User: The target is mitochondrial glutaredoxin-2: MGKEQARKIVEEAITKDKVVVFSKTYCPYCKMAKGSLDKVGAKYVVIELDNRNDGGAIQDALAEITGARTVPRVFISGKCIGGGSETQNLEKSGQLATMVA

The starting binder is this nanobody: EVQLVESGGGLVQPGGSLRLSCAASGFIRSLNIMGWFRQAPGQEREFVALILLRPDFTDYSDSAKGRFTISRDNAKNTVYLQMNSLKPEDTGVYFCAAVELRTNEFIEESVKYWGQGTQVTVSS

Folding the sequences together gives this model.
Amino acid sequence: MGKEQARKIVEEAITKDKVVVFSKTYCPYCKMAKGSLDKVGAKYVVIELDNRNDGGAIQDALAEITGARTVPRVFISGKCIGGGSETQNLEKSGQLATMVA
Amino acid sequence: EVQLVESGGGLVQPGGSLRLSCAASGFIRSLNIMGWFRQAPGQEREFVALILLRPDFTDYSDSAKGRFTISRDNAKNTVYLQMNSLKPEDTGVYFCAAVELRTNEFIEESVKYWGQGTQVTVSS
Repeated sequence: MGKEQARKIVEEAITKDKVVVFSKTYCPYCKMAKGSLDKVGAKYVVIELDNRNDGGAIQDALAEITGARTVPRVFISGKCIGGGSETQNLEKSGQLATMVA
Repeated sequence: EVQLVESGGGLVQPGGSLRLSCAASGFIRSLNIMGWFRQAPGQEREFVALILLRPDFTDYSDSAKGRFTISRDNAKNTVYLQMNSLKPEDTGVYFCAAVELRTNEFIEESVKYWGQGTQVTVSS
């Protein structure tokens, strides 16, 4: 999978849907982020990188775009808000509910 | 280096309870996730429970949910696994496990540090 294709996949996903979570199915931080989004009633799209052959290339593109290769990578309105800890902090402060509304 | 030392295993009757402890020592600030795997004879190690060391989050295998509780005491650098309503199927060696800060996965391949294991036997 080429770098240009993986970057296009990321950019298209974060443009198409308001809330996008790049995730791995058994990642506890990913489960935590999804839990925070569920608590605020968010509609979100999940891209499970461990279920894709191009998952590693997508993580490389995420590192270039956001500065971090780790999952989860959470986007709201095309902007990365961070990973699981950042998402949980926003949820606990009440800000996450406003951002996804 | 990090050392993990388990204790609390033993023999119990079905329906009984045990509390496992895992004391961590050494460069424990390097750790991200701690938890438990178990292994029955002739089986692969399977995930039981995990706790994230910085955010407030725990997770369990399907077989552990509702019966087991993972917790920690930060002052003692110790993680506990309270096991209730034990069944013969819970028999096995229970291993404490830890991953380092750069690892966000808790699977056997990602574990950096293993304890020696403690035997749990559930039989009448």

Where do they meet?

Reply: Every structure and binding effect here is computed by a predictive model, not measured. Numbering runs sequentially along each chain, not by an antibody scheme.

The site centres on the target's Tyr26, Cys27, Pro28 and Tyr29, bordered by Lys24, Lys31, Met32 and Val71. The binder's CDR1 meets Tyr29, CDR2 covers Pro28 and Met32, and CDR3 reaches Lys24, Tyr26 and Val71. Each variant is built on the best design so far, the template.

User: Binder Asn32 hydrogen-bonds to target Tyr29, Phe57 covers Pro28, Lys31 and Met32, and Asn104 touches Tyr29 and bonds to Val71's backbone. Which way does predicted affinity move with N32V/F57M/N104M?

Reply: Sharply downward. No reliable pose emerges, so the three mutations cannot be judged separately.

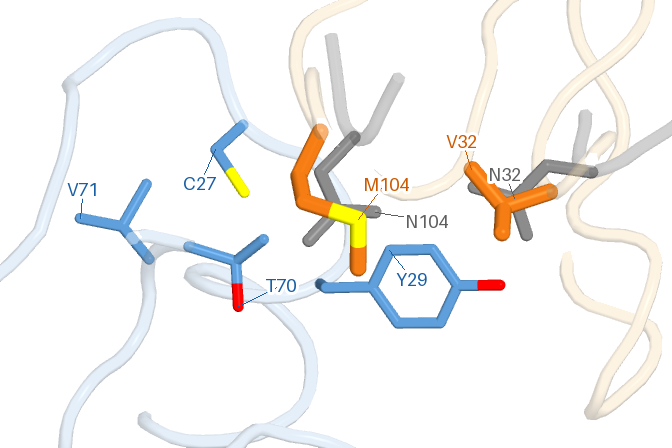
N104M and N32V beside target Cys27, Tyr29, Thr70 and Val71, with old side chains gray, new ones orange and target residues blue. In every panel, a dashed line is a polar contact in that particular model; the text goes by what most predictions agree on, which may be fewer bonds.

User: Binder Glu105 pairs with target Lys24 and leans on Tyr26, while Asn32 bonds to Tyr29. Where does N32D/E105M stand against the template?

Reply: Ahead in predicted binding, so it becomes the template. Asp32 keeps the hydrogen bond, Met105 keeps Tyr26 but gives up the salt bridge, and binder Ile33 gains target Pro28. Aspartate may accept the bond better, though either mutation could be responsible.

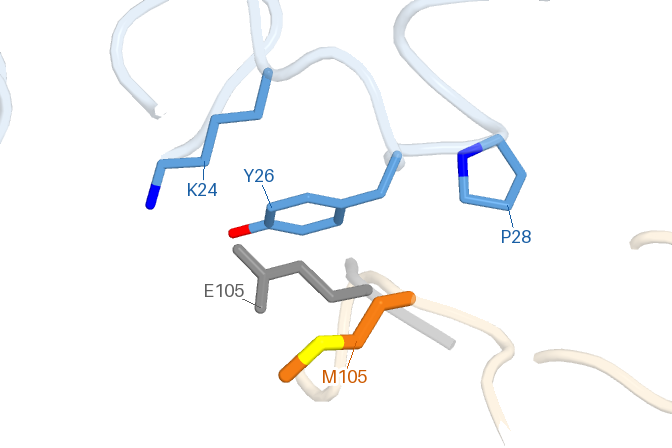
E105M beside target Lys24, Tyr26 and Pro28.

User: Leu52 in CDR2 rests against target Tyr29. Is the binder worse after L52T?

Reply: Yes, it is predicted to bind far worse, with no dependable placement. Threonine is probably too short and polar to replace leucine against the ring.

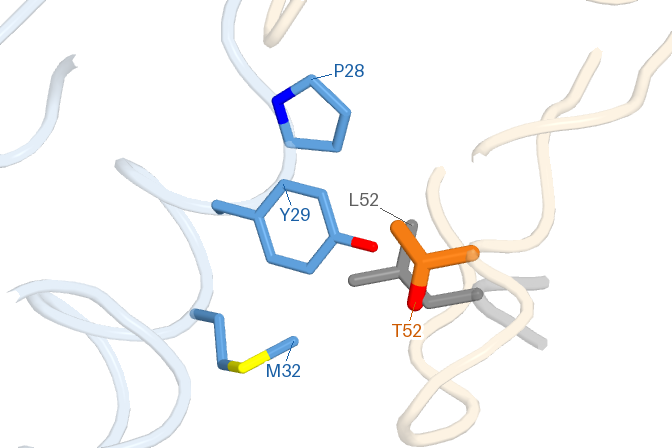
L52T beside target Pro28, Tyr29 and Met32.

User: Binder Asp32 bonds to target Tyr29, and Asn104 now touches Cys27. Should D32I/N104L go into affinity maturation?

Reply: No; it seems to undermine modelled binding severely. Leu104 reaches target Tyr29 and Thr70, but Ile32 only grazes Tyr29, and binder Asp56 loses its salt bridge to target Lys92. Isoleucine's side chain cannot hydrogen-bond, which plausibly contributes.

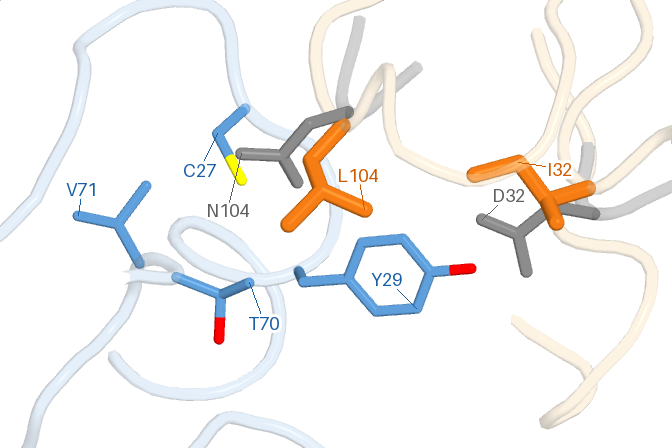
N104L and D32I beside target Cys27, Tyr29, Thr70 and Val71.

User: Pro55 in CDR2 lies on target Tyr29 and Met32, and binder Asn104 on Cys27. How would you describe the impact of P55K/N104V?

Reply: Negative for predicted binding, most likely. Lys55 keeps Met32, touches target Ser85 and bonds to Asn89, but leaves Tyr29, while Val104 only brushes the target. The new contacts apparently fail to repay those losses.

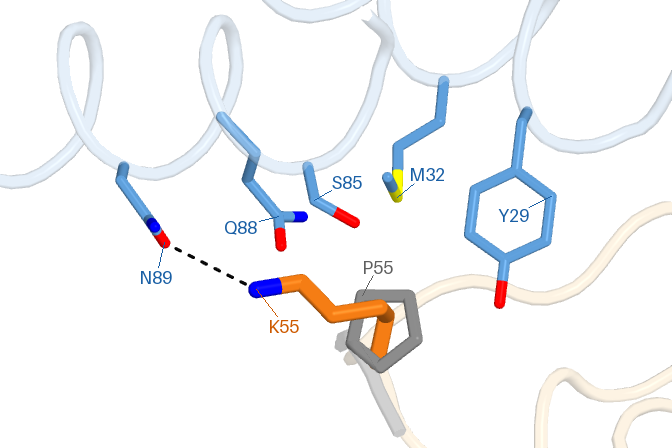
P55K beside target Tyr29, Met32, Ser85 and Asn89.

User: D32V/F57E/N104K replaces the binder's partners for target Tyr29, the Pro28 and Met32 patch, and Cys27, respectively. What outcome would you anticipate?

Reply: A steep decline in predicted binding, without a credible pose. Possible causes are a lost hydrogen bond, a charge on a nonpolar patch, and lysine near target Lys24.

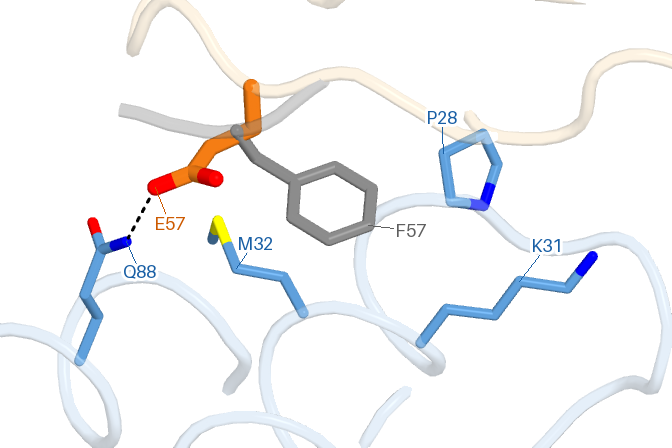
F57E beside target Pro28, Lys31, Met32 and Gln88.

User: Met105 in CDR3 lies against target Tyr26. Which way does affinity move with M105R?

Reply: Upward in the prediction, making this the template. Arg105 still contacts Tyr26 and gains no partner. Its flat, positive guanidinium group may suit the aromatic ring better.

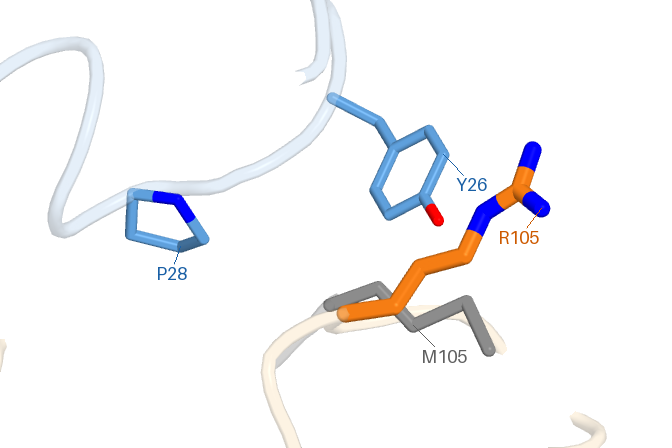
M105R beside target Tyr26 and Pro28.

User: Binder Asn104 touches target Cys27. Where does N104D stand relative to the template?

Reply: About level in predicted binding, so the template stays. Asp104 trades Cys27 for a salt bridge with target Lys24, perhaps an even exchange.

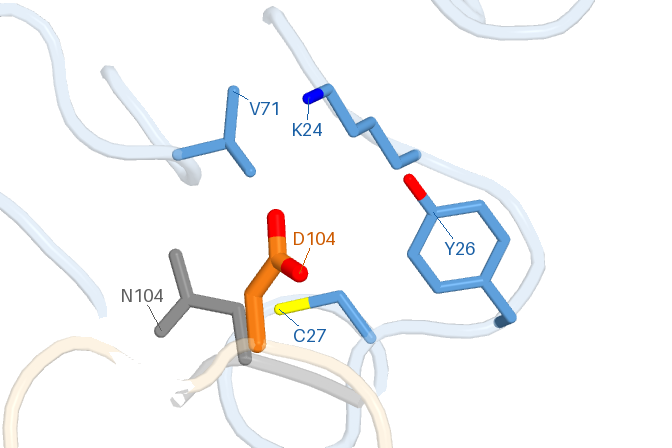
N104D beside target Lys24, Tyr26, Cys27 and Val71.

User: Binder Pro55 contacts target Tyr29 and Met32. Does P55G make a worse binder?

Reply: No, it is expected to bind about the same, and the template stays. Gly55 hardly reaches the target, but binder Asp32 adds a backbone bond to Tyr29, Ile33 meets Pro28, and Leu52 meets Met32. These gains may offset the missing ring.

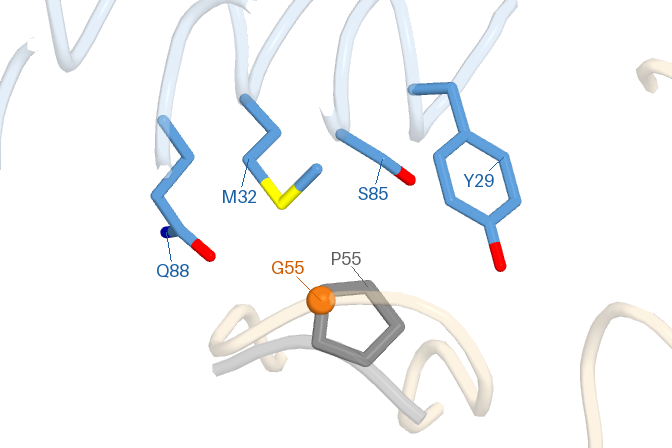
P55G beside target Tyr29, Met32, Ser85 and Gln88.

User: Binder Asp32 holds target Tyr29, Arg105 lies on Tyr26, and Arg102 in CDR3 has no lasting contact. Should D32N/R102G/R105E go forward?

Reply: No; predicted binding falls greatly. Asn32 still bonds to Tyr29, Glu105 regains target Lys24, and Gly102 stays out of contact, so the contacts do not explain it. The variant does undo both earlier improvements, and glycine may loosen CDR3.

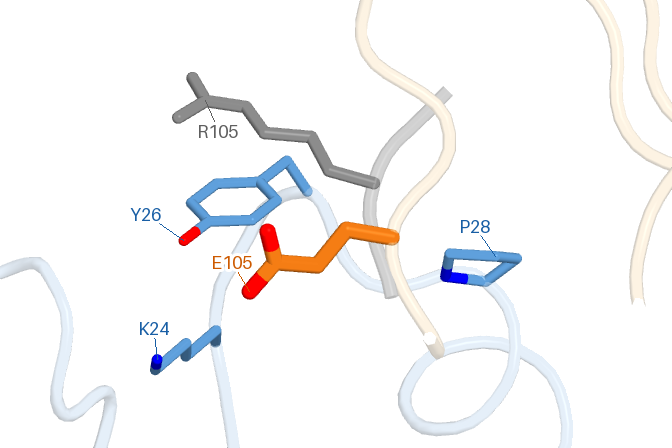
R105E beside target Lys24, Tyr26 and Pro28.

User: Binder Leu52 sits against target Tyr29. What is the impact of L52G?

Reply: Most likely strongly negative for modelled binding, and no convincing complex forms. As with threonine, the loss of nonpolar bulk is the probable cause.

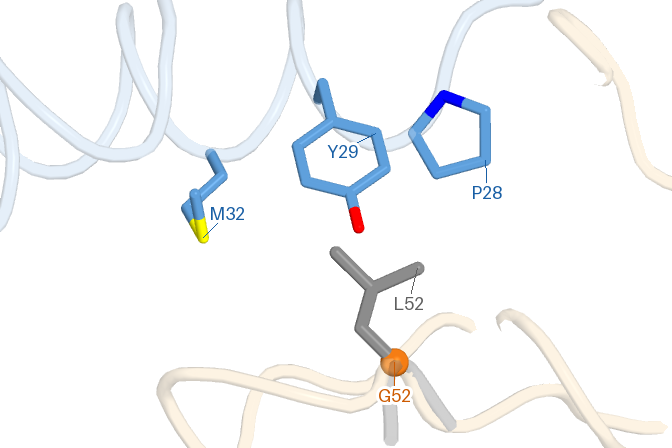
L52G laid onto the template's pose, beside target Pro28, Tyr29 and Met32.

User: Binder Pro55 touches target Tyr29 and Met32, Asn104 touches Cys27, and Arg102 lacks a steady partner. What would you anticipate from P55G/R102D/N104D?

Reply: A predicted improvement, and all three enter the template. Asp102 reaches target Thr70, while Asp104 pairs with Lys24 and also contacts Cys27 and Val71. Gly55 makes little contact, but binder Asp32 and Ile33 engage Tyr29 further.

P55G and N104D were each neutral alone, so the gain presumably needs R102D, by itself or in combination. A more acidic CDR3 may suit the surroundings of target Lys24.

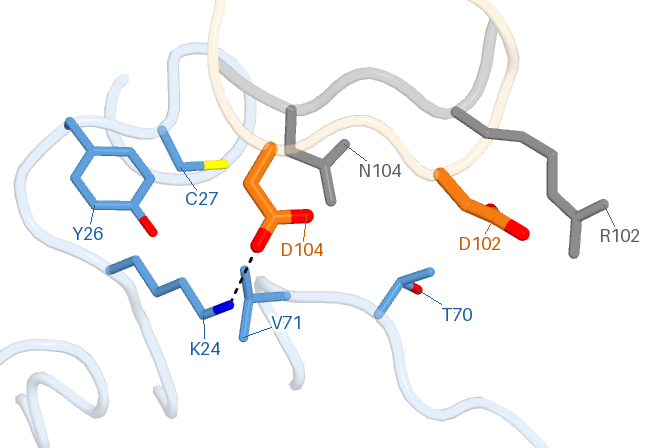
N104D and R102D beside target Lys24, Cys27, Thr70 and Val71.

User: Binder Arg105 leans on target Tyr26. Where does affinity go with R105L?

Reply: Far downward, as computed. Leu105 touches Tyr26 and Cys27, and binder Asp104 gains hydrogen bonds, so the contacts do not account for the drop. Since arginine also beats methionine, nonpolar contact alone seems insufficient here.

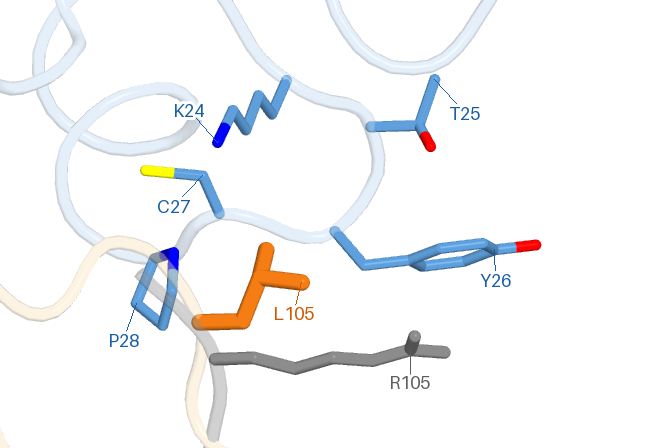
R105L beside target Lys24, Tyr26 and Cys27.

User: Arg54 in CDR2 rests on target Tyr29 and bonds through its backbone to Tyr29 and Ser85. Where does R54I stand?

Reply: Behind the template in predicted binding. Ile54 still touches Tyr29, but the backbone bonds disappear. Branching close to the main chain may disturb the loop's shape.

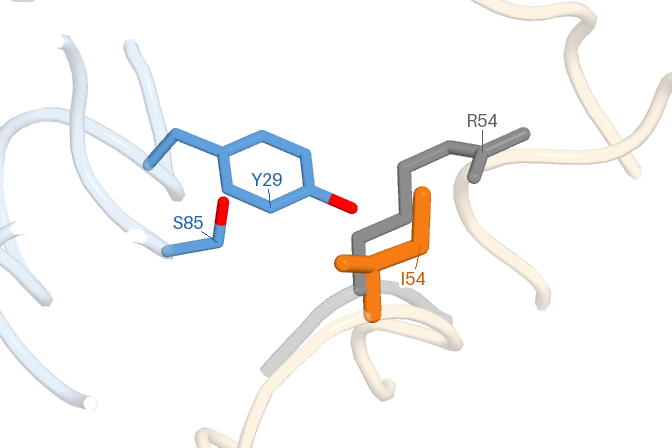
R54I beside target Tyr29 and Ser85.

User: Binder Arg54 makes those backbone bonds, and Phe57 covers target Pro28, Lys31 and Met32. Is the binder worse after R54N/F57D?

Reply: Yes, far worse by prediction, with no trustworthy pose. A small charged residue probably cannot cover that patch as phenylalanine does, although this variant does not isolate F57D.

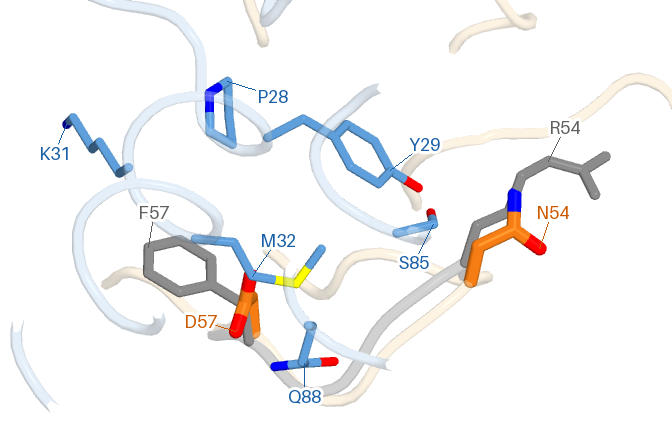
R54N and F57D laid onto the template's pose, beside target Pro28, Tyr29, Lys31, Met32 and Ser85.

User: Binder Asp32 bonds to target Tyr29, Leu52 now contacts Pro28, Tyr29 and Met32, and Leu53 skims Tyr29. Should D32N/L52F/L53D go into maturation?

Reply: No; it seems to damage predicted binding badly, leaving the pose uncertain. Phenylalanine may crowd the space that leucine fills, but the other mutations could also matter.

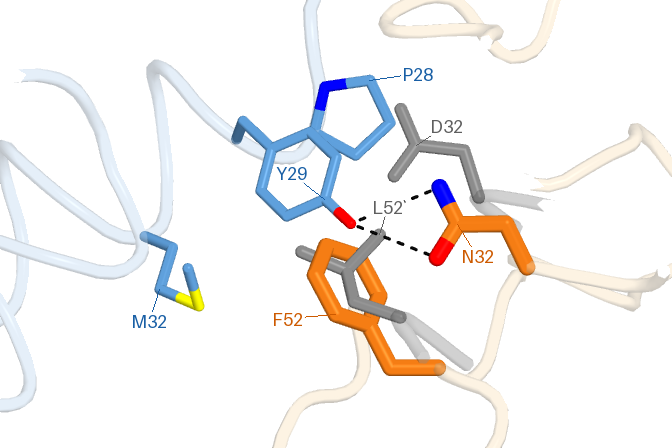
L52F and D32N beside target Pro28, Tyr29 and Met32.

User: Binder Arg54 engages target Tyr29 and Ser85, Arg105 meets Tyr26, and Ser110 in CDR3 has no stable contact. How would you describe the impact of R54N/R105E/S110E?

Reply: Negative for computed binding, most likely. Asn54 preserves the backbone bonds, Glu105 stays on Tyr26, and Glu110 finds no partner, so the contacts offer no explanation. Losing Arg105 is a plausible cause, given the leucine result.

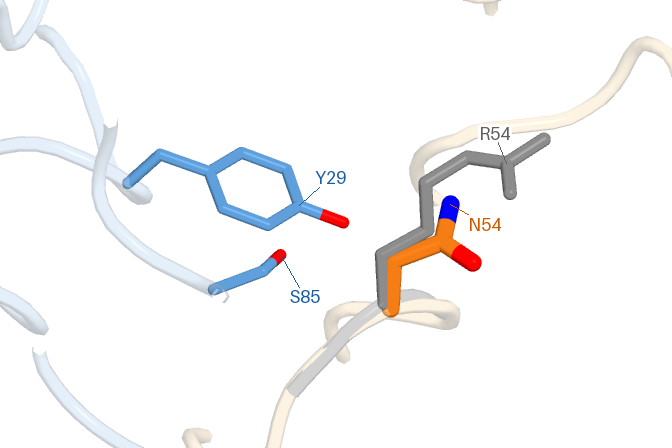
R54N beside target Tyr29 and Ser85.

User: Which design is best overall?

Reply: The one carrying N32D/P55G/R102D/N104D/E105R, which has a confidently modelled interface and is predicted to bind far better than the start: EVQLVESGGGLVQPGGSLRLSCAASGFIRSLDIMGWFRQAPGQEREFVALILLRGDFTDYSDSAKGRFTISRDNAKNTVYLQMNSLKPEDTGVYFCAAVELDTDRFIEESVKYWGQGTQVTVSS

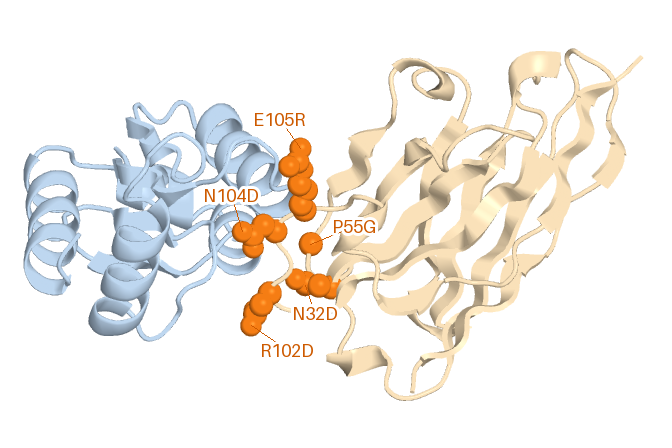
The final complex, with the target pale blue, the binder pale orange and side chains that differ from the start as orange spheres.

User: What does this target want from a binder?

Reply: The predictions favor nonpolar cover over target Pro28, Tyr29 and Met32, supplied by binder Ile33, Leu50, Leu52 and Phe57. Leu52 has the most direct support, since Phe57 changes only alongside other mutations. They also favor hydrogen bonds to Tyr29 from binder Asp32 and the backbone at position 54, and arginine at 105 against target Tyr26.

Around that core, binder Asp56, Asp59 and Asp104 pair with target Lys92, Lys31 and Lys24, respectively. Asp102 is favored together with Asp104 and Gly55, and position 55 accepts proline or glycine.

The predictions argue against shrinking Leu52, putting isoleucine at 54 or replacing Arg105. With less certainty, they disfavor nonpolar residues at 32 or 104 and acidic ones at 57.